# Side-chain substitutions in a minibinder against a RidA family protein

The starting design is a 63-residue minibinder that lays its first helix against surface loops of a RidA family protein from a Chloroflexota bacterium. All structures and changes in binding here come from prediction, not experiment.

Target: MEKKVIVPPGIDPSTMPYSPGVQAGNTLFASGALGVRDGALVGNDIVSQARQAMENLGAVLAAAGTSWDRVVKVNCYLVHPDRDFAGWNEVFREYFAENPPARTTVGATLPLAGALIEVDITAIV

Starting binder: GKVTEAEYKAAKKEEARLIKLLNKIQFKTGYPVAPSSPLYAEHKRLEKQFDAVEAKIEEYEAQ

Predicted structure:
Amino acid sequence: MEKKVIVPPGIDPSTMPYSPGVQAGNTLFASGALGVRDGALVGNDIVSQARQAMENLGAVLAAAGTSWDRVVKVNCYLVHPDRDFAGWNEVFREYFAENPPARTTVGATLPLAGALIEVDITAIV
Amino acid sequence: GKVTEAEYKAAKKEEARLIKLLNKIQFKTGYPVAPSSPLYAEHKRLEKQFDAVEAKIEEYEAQ
């Protein structure tokens, strides 16, 4: 089983100690994405940050030659789970209408100040 | 005492300011900010202020 690093366009992989994505055989593992664009959090609300995190993961999917309908697992980490679970569900449903992937959502502290959500995915390529 | 609406609004404004300052450091150095960074002391000072503001916001929202 071959291991292949997946890097979206516009990402310099030398600037981080981890890969944006790793493909092992026909399975893609994406690193956790935050609601960051152009070196900044995109807002201070769950929906804005979740949408941007999903867009960032979409870039990894595209770089691997796969798509949202081939995602099999989503892990989500919410700083304020009681407050923000409903907003996360709103965004999740925008991406997964039919045959949604398996999902885990938990509360967590995140390493970037003001970050509300981190999301990772596993997909079939 | 109970956190007032005026105190809450002020805390939300301060939260936004502190996030901007913290993110500027974090995006410049990477995160977590290493103890060897010349920005480490400034980051820890801002982080303490941020934690205090977060605690006030959480208290109000739980009322």
């Amino acid at each position: 089983m071959e291991k292949k690093v997946i890097v979206p366009p516009g990402i310099d992989p030398s600037t981080m100690p981890y890969s944006p994505g790793v493909q092992a055989g026909n399975t893609l593992f994406a690193s956790g994405a935050l609601g960051v664009r152009d070196g900044a959090l995109v807002g201070n609300d769950i929906v804005s940050q979740a949408r941007q995190a999903m867009e960032n993961l979409g870039a990894v999917l595209a770089a691997a030659g796969t798509s949202w309908d081939r995602v099999v697992k989503v892990n989500c980490y919410l700083v304020h789970p009681d407050r923000d679970f409903a907003g996360w569900n709103e965004v999740f449903r925008e991406y997964f209408a039919e045959n949604p992937p398996a999902r885990t959502t938990v509360g967590a502290t995140l390493p970037l100040a003001g970050a509300l959500i981190e999301v990772d995915i596993t997909a079939i390529v | 005492g109970k956190v007032t609406e005026a105190e809450y609004k002020a805390a939300k404004k301060e939260e936004a300011r502190l996030i901007k300052l913290l993110n500027k450091i974090q995006f410049k150095t990477g995160y977590p900010v290493a103890p060897s960074s010349p920005l480490y002391a400034e980051h820890k000072r801002l982080e303490k202020q941020f934690d205090a503001v977060e605690a006030k916001i959480e208290e109000y929202e739980a009322q």

Binder residues I19, L22, N23 and Q26 line the target's P111–G114 loop, with N23 and Q26 hydrogen-bonding to its backbone. The binder's F27 reaches from target L112 to V36, G39 and A40, and its Y31, in a loop, rests on L34, P111 and L112. Binder K12 lies near the target's like-charged R83.

## I19M/N23D

I19M/N23D scores far below the starting design. The variant cannot be placed reliably on the target. Binder I19 lay against target A113 and G114, and N23 bonded to the A113 backbone. Aspartate cannot donate a hydrogen bond as asparagine does, which may matter, though methionine could share the blame.

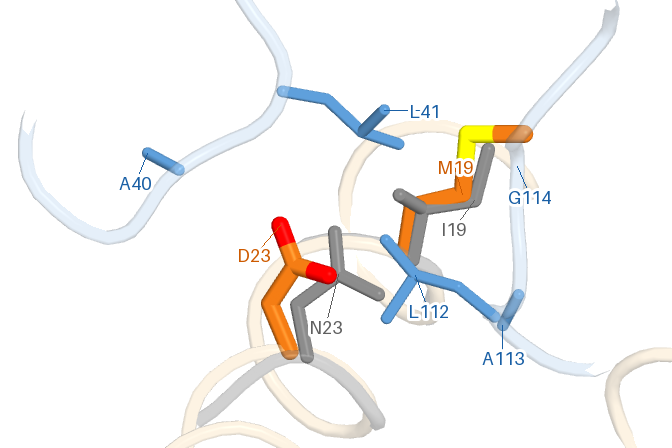
I19M/N23D overlaid on the earlier pose near target A40, L41 and L112–G114, with old side chains gray, new ones orange and target residues blue. These views use one predicted model apiece and draw its polar contacts as dashes; only those that persist from model to model count as bonds in the text.

## I19M/F27M

With I19M/F27M, computed binding drops sharply. No dependable pose remains. Flexible methionines replace both a branched side chain and the ring that covered target V36, G39, A40 and L112, so the interface may need shape as well as hydrophobicity.

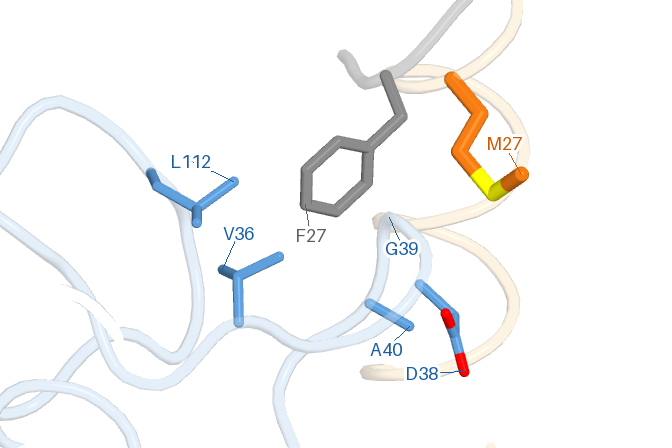
F27M beside target V36, D38–A40 and L112.

## Q26M/F27S

Q26M/F27S brings a large predicted loss. The binder's position becomes uncertain. Methionine cannot reproduce Q26's hydrogen bonds to the target backbone at P111 and A113, and serine is too small to cover F27's patch. Either could be responsible.

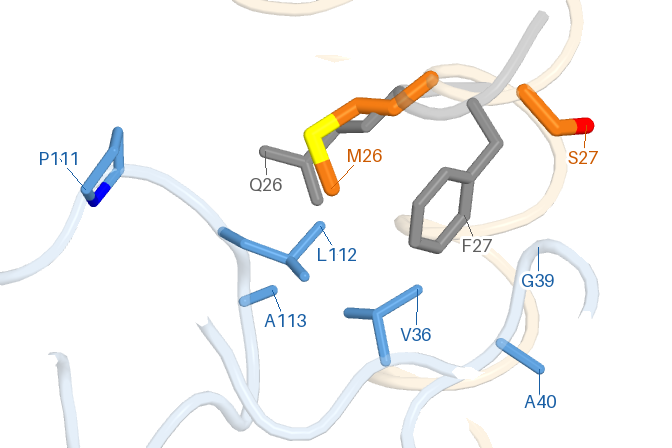
Q26M/F27S overlaid on the earlier pose, with target V36, G39, A40 and P111–A113.

## N23H/Y31P

N23H/Y31P scores below the starting design. Its docking is unresolved. Histidine alters the group that bonded to target A113, while proline removes the tyrosine ring and constrains the binder's loop. Their effects cannot be separated.

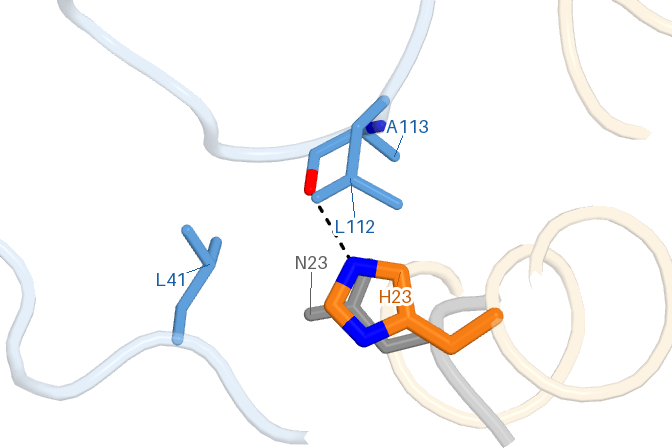
N23H near target L41, L112 and A113.

## Y31M

Y31M alone gives a predicted loss. The model no longer settles on a binding mode, suggesting that, in the starting design, the tyrosine's contact with target L34, P111 and L112 helps seat the binder.

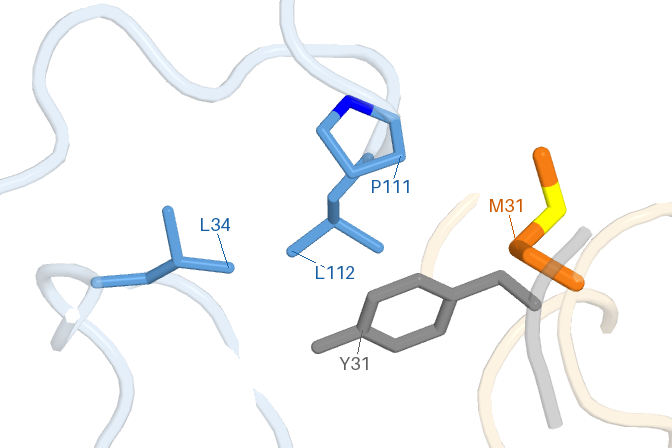
Y31M with target L34, P111 and L112.

## N23T

Computed binding goes down with N23T. The pose becomes unreliable. Threonine is polar, but it is shorter than asparagine and branches early, so it probably cannot make the same bond to the target's A113 backbone.

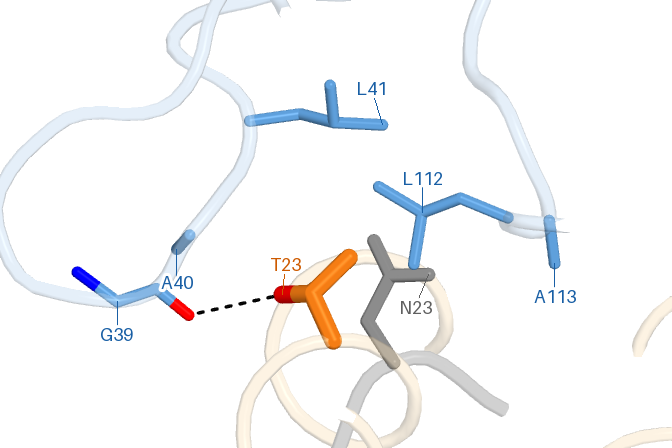
N23T among target G39–L41, L112 and A113.

## E54L/E58R

E54L/E58R scores about level with the starting design, which is kept. Both glutamates, on the binder's second helix, only graze target H80, and neither replacement makes a lasting contact. There seems to be little here to lose.

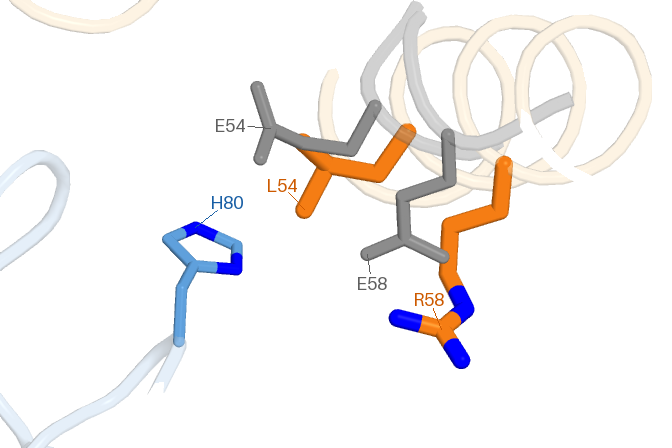
E54L/E58R and target H80.

## N23R/Y31L

For N23R/Y31L, the predicted loss is large. No trustworthy complex emerges. Arginine is much longer than the asparagine that bonded to target A113, and leucine lacks tyrosine's flat face against L34, P111 and L112. Both may contribute.

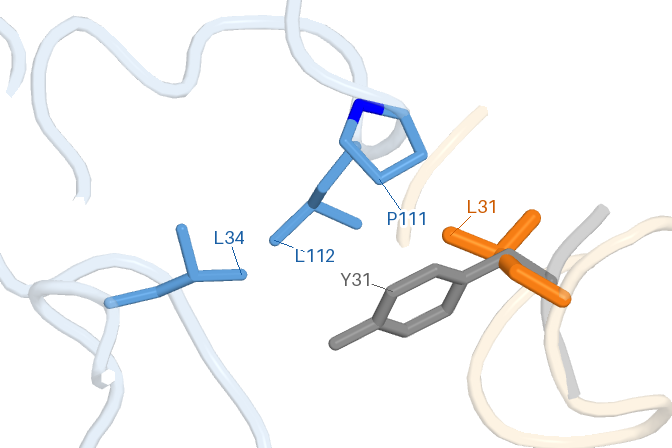
Y31L overlaid on the earlier pose beside target L34, P111 and L112.

## K2L/I19Q

K2L/I19Q sends computed binding far down. The binder's placement is unclear. K2 had no persistent contact with the target, so the likelier cause is a polar amide replacing isoleucine against A113 and G114, though this pair cannot establish that.

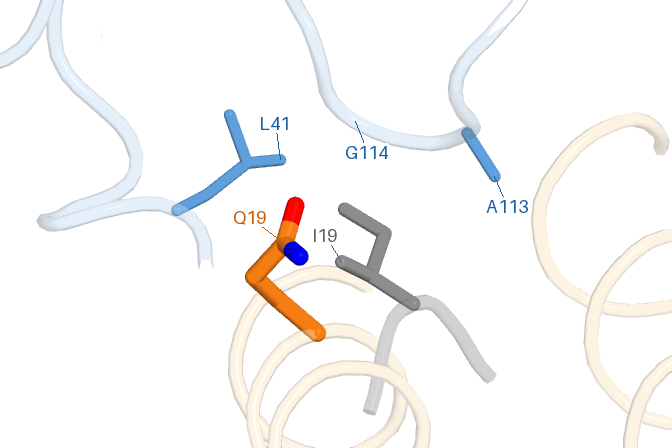
I19Q near target L41, A113 and G114.

## F27K/E54N

F27K/E54N scores well below the starting design. It yields no credible pose. Binder E54 only brushed target H80, so suspicion falls on lysine, which brings a charge to the nonpolar patch around target V36 and L112.

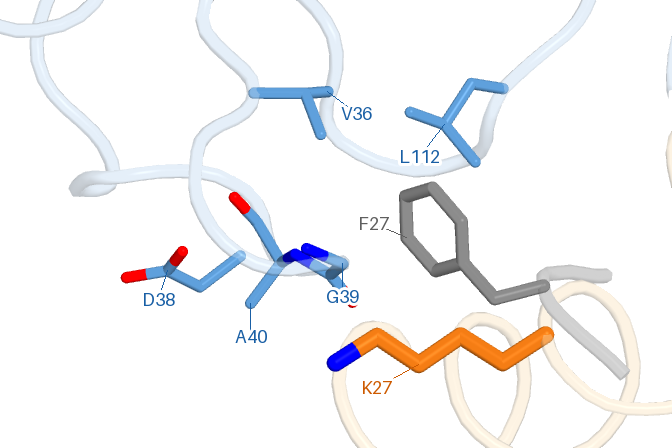
F27K overlaid on the earlier pose, with target V36, D38–A40 and L112.

## L22F/E61Q

Computed binding falls steeply with L22F/E61Q. The docking is again uncertain. Phenylalanine may be too bulky where leucine met target A113, while glutamine removes a negative charge that was loosely in touch with target R83.

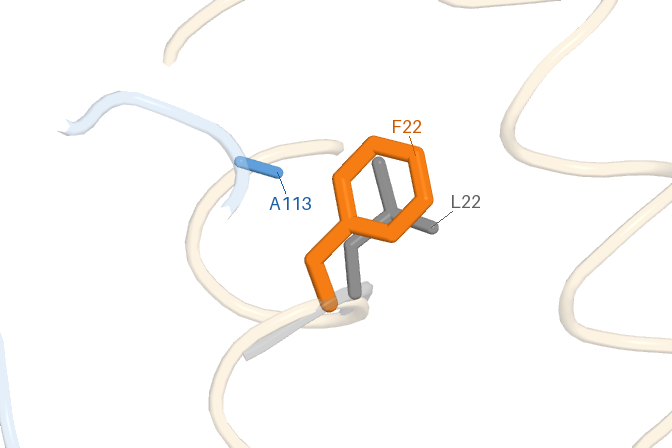
L22F overlaid on the earlier pose next to target A113.

## Q26E/Y31M

Q26E/Y31M produces a large predicted gain and becomes the best design so far. Binder E26 keeps the contact with target L112 and a hydrogen bond to the A113 backbone, but loses the bond to P111. That fits the chemistry, since proline's backbone offers a carboxylate no donor. M31 only skims P111. Farther along the helix, binder K12 and E15 gain hydrogen bonds to target N44.

Because Y31M alone scored lower, Q26E appears to make the difference, at least alongside methionine. The local contacts do not explain the gain, but a reseating of the helix that engages N44 might.

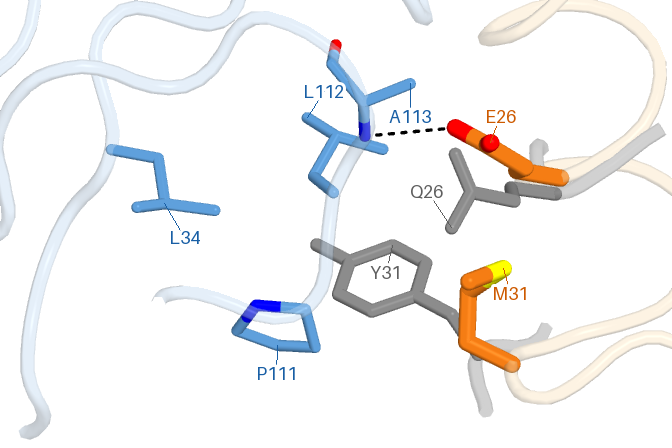
Q26E/Y31M with target L34 and P111–A113.

## A16F

Added to Q26E/Y31M, A16F scores above the best design so far and is carried forward. Alanine scarcely reached target N44, whereas phenylalanine lies across V42, G43 and N44. Glycine leaves the backbone exposed, and a flat ring is plausibly a good cover for it.

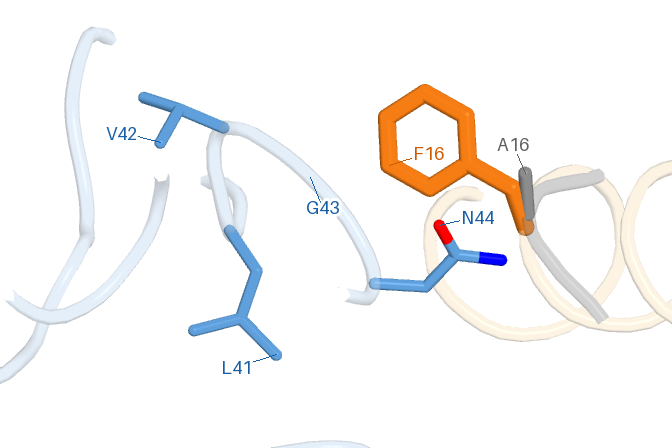
A16F against target L41–N44.

## N23M

N23M causes a large predicted loss. No reliable pose survives. In the best design so far, N23 sits against target A40 and L112 and hydrogen-bonds to the backbone of both L41 and A113. Methionine cannot supply that polar bridge between the loops, which probably accounts for the drop.

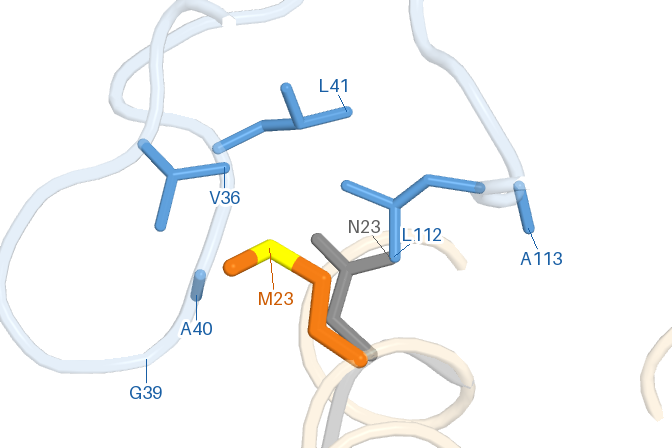
N23M overlaid on the earlier pose among target V36, G39–L41, L112 and A113.

## E58L/E59K

Computed binding goes up with E58L/E59K, and both substitutions are kept. Binder L58 rests against target H80, which glutamate only grazed, while position 59 has no stable target contact before or after. Leucine against the histidine ring is a plausible explanation, especially as arginine made no lasting contact here, but an indirect effect of K59 is not excluded.

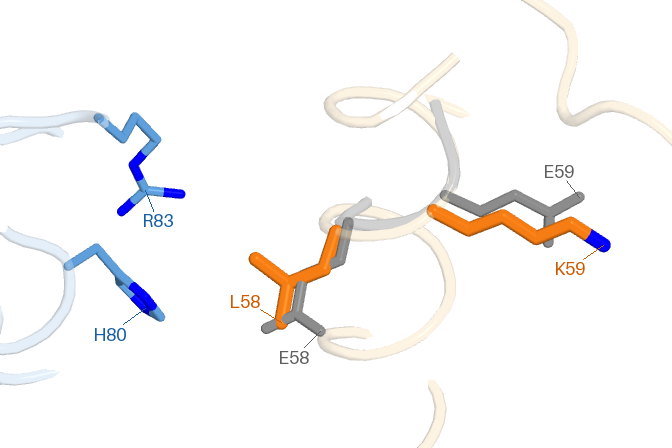
E58L/E59K with target H80 and R83.

## I19Q

On its own, I19Q scores below the best design so far. Glutamine retains isoleucine's contacts with target L41 and G114 and even adds a hydrogen bond to the G43 backbone. That bond may not repay the cost of taking an amide out of water and giving up isoleucine's hydrophobic fit.

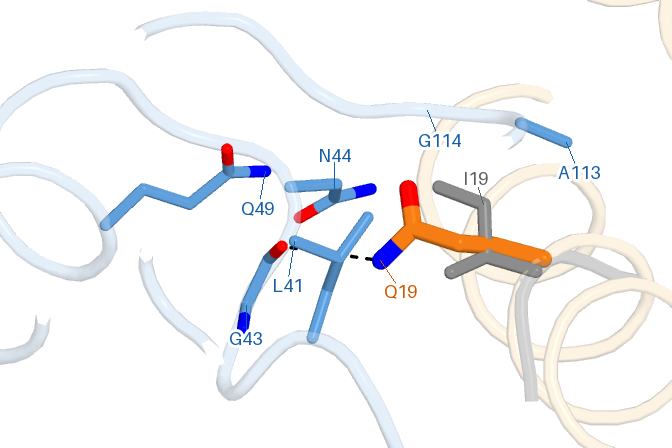
I19Q surrounded by target L41, G43, N44, Q49, A113 and G114.

## F16W/I19K

F16W/I19K results in a large predicted loss. The binder cannot be positioned with confidence. Tryptophan may be too big where phenylalanine covered target V42–N44, and lysine brings a charge to isoleucine's spot beside L41 and G114. Neither is tested alone.

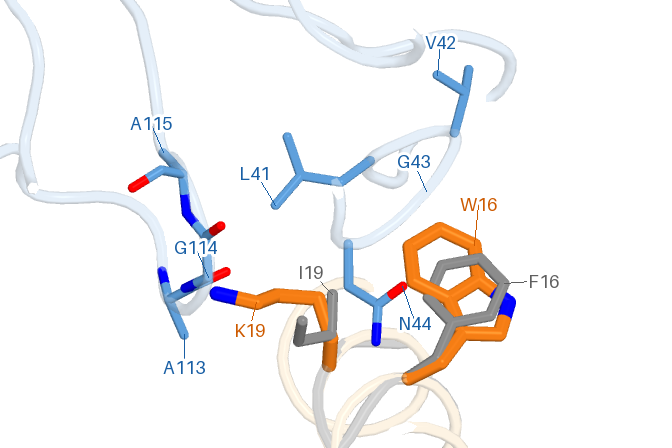
F16W/I19K overlaid on the earlier pose, with target L41–N44 and A113–A115.

## The resulting design

The best design overall carries A16F/Q26E/Y31M/E58L/E59K. It scores far above the start, and its interface is predicted with confidence.

Final binder: GKVTEAEYKAAKKEEFRLIKLLNKIEFKTGMPVAPSSPLYAEHKRLEKQFDAVEAKILKYEAQ

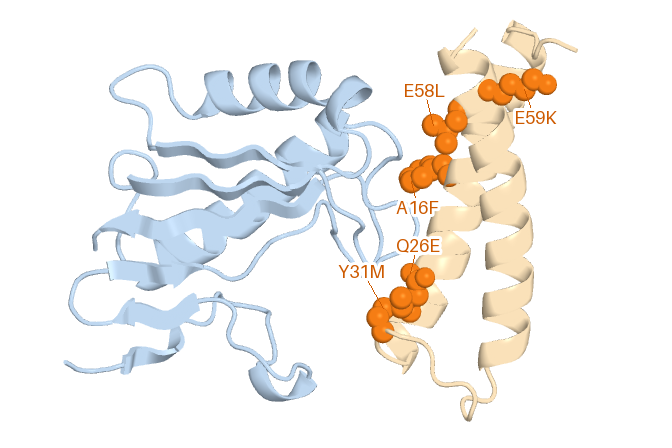
The final complex, with the target pale blue, the binder pale orange and the substituted side chains shown as orange spheres.

## What this target wants

The predictions favor a helix that spans the target's V36–N44 and P111–G114 loops, combining close packing with hydrogen bonds to their backbone. Asparagine at binder position 23 links the loops, and every variant replacing it scores lower. Glutamate at 26, paired with M31, bonds to target A113, while binder K12 and E15 hold target N44.

Around these polar anchors, the favored side chains are nonpolar: phenylalanine at 16 over target V42–N44, isoleucine at 19 against L41 and G114, leucine at 22 on A113, and phenylalanine at 27 on V36, G39 and L112. The evidence for 22 and 27 comes only from paired substitutions. On the second helix, binder F50 meets target G114, L58 meets H80, and E61 forms a salt bridge with R83.

The predictions argue against replacing N23, putting polar or charged groups at 19 or 27, and giving up Y31 while 26 is still glutamine. Extra bulk at 22, or beyond phenylalanine at 16, is also suspect.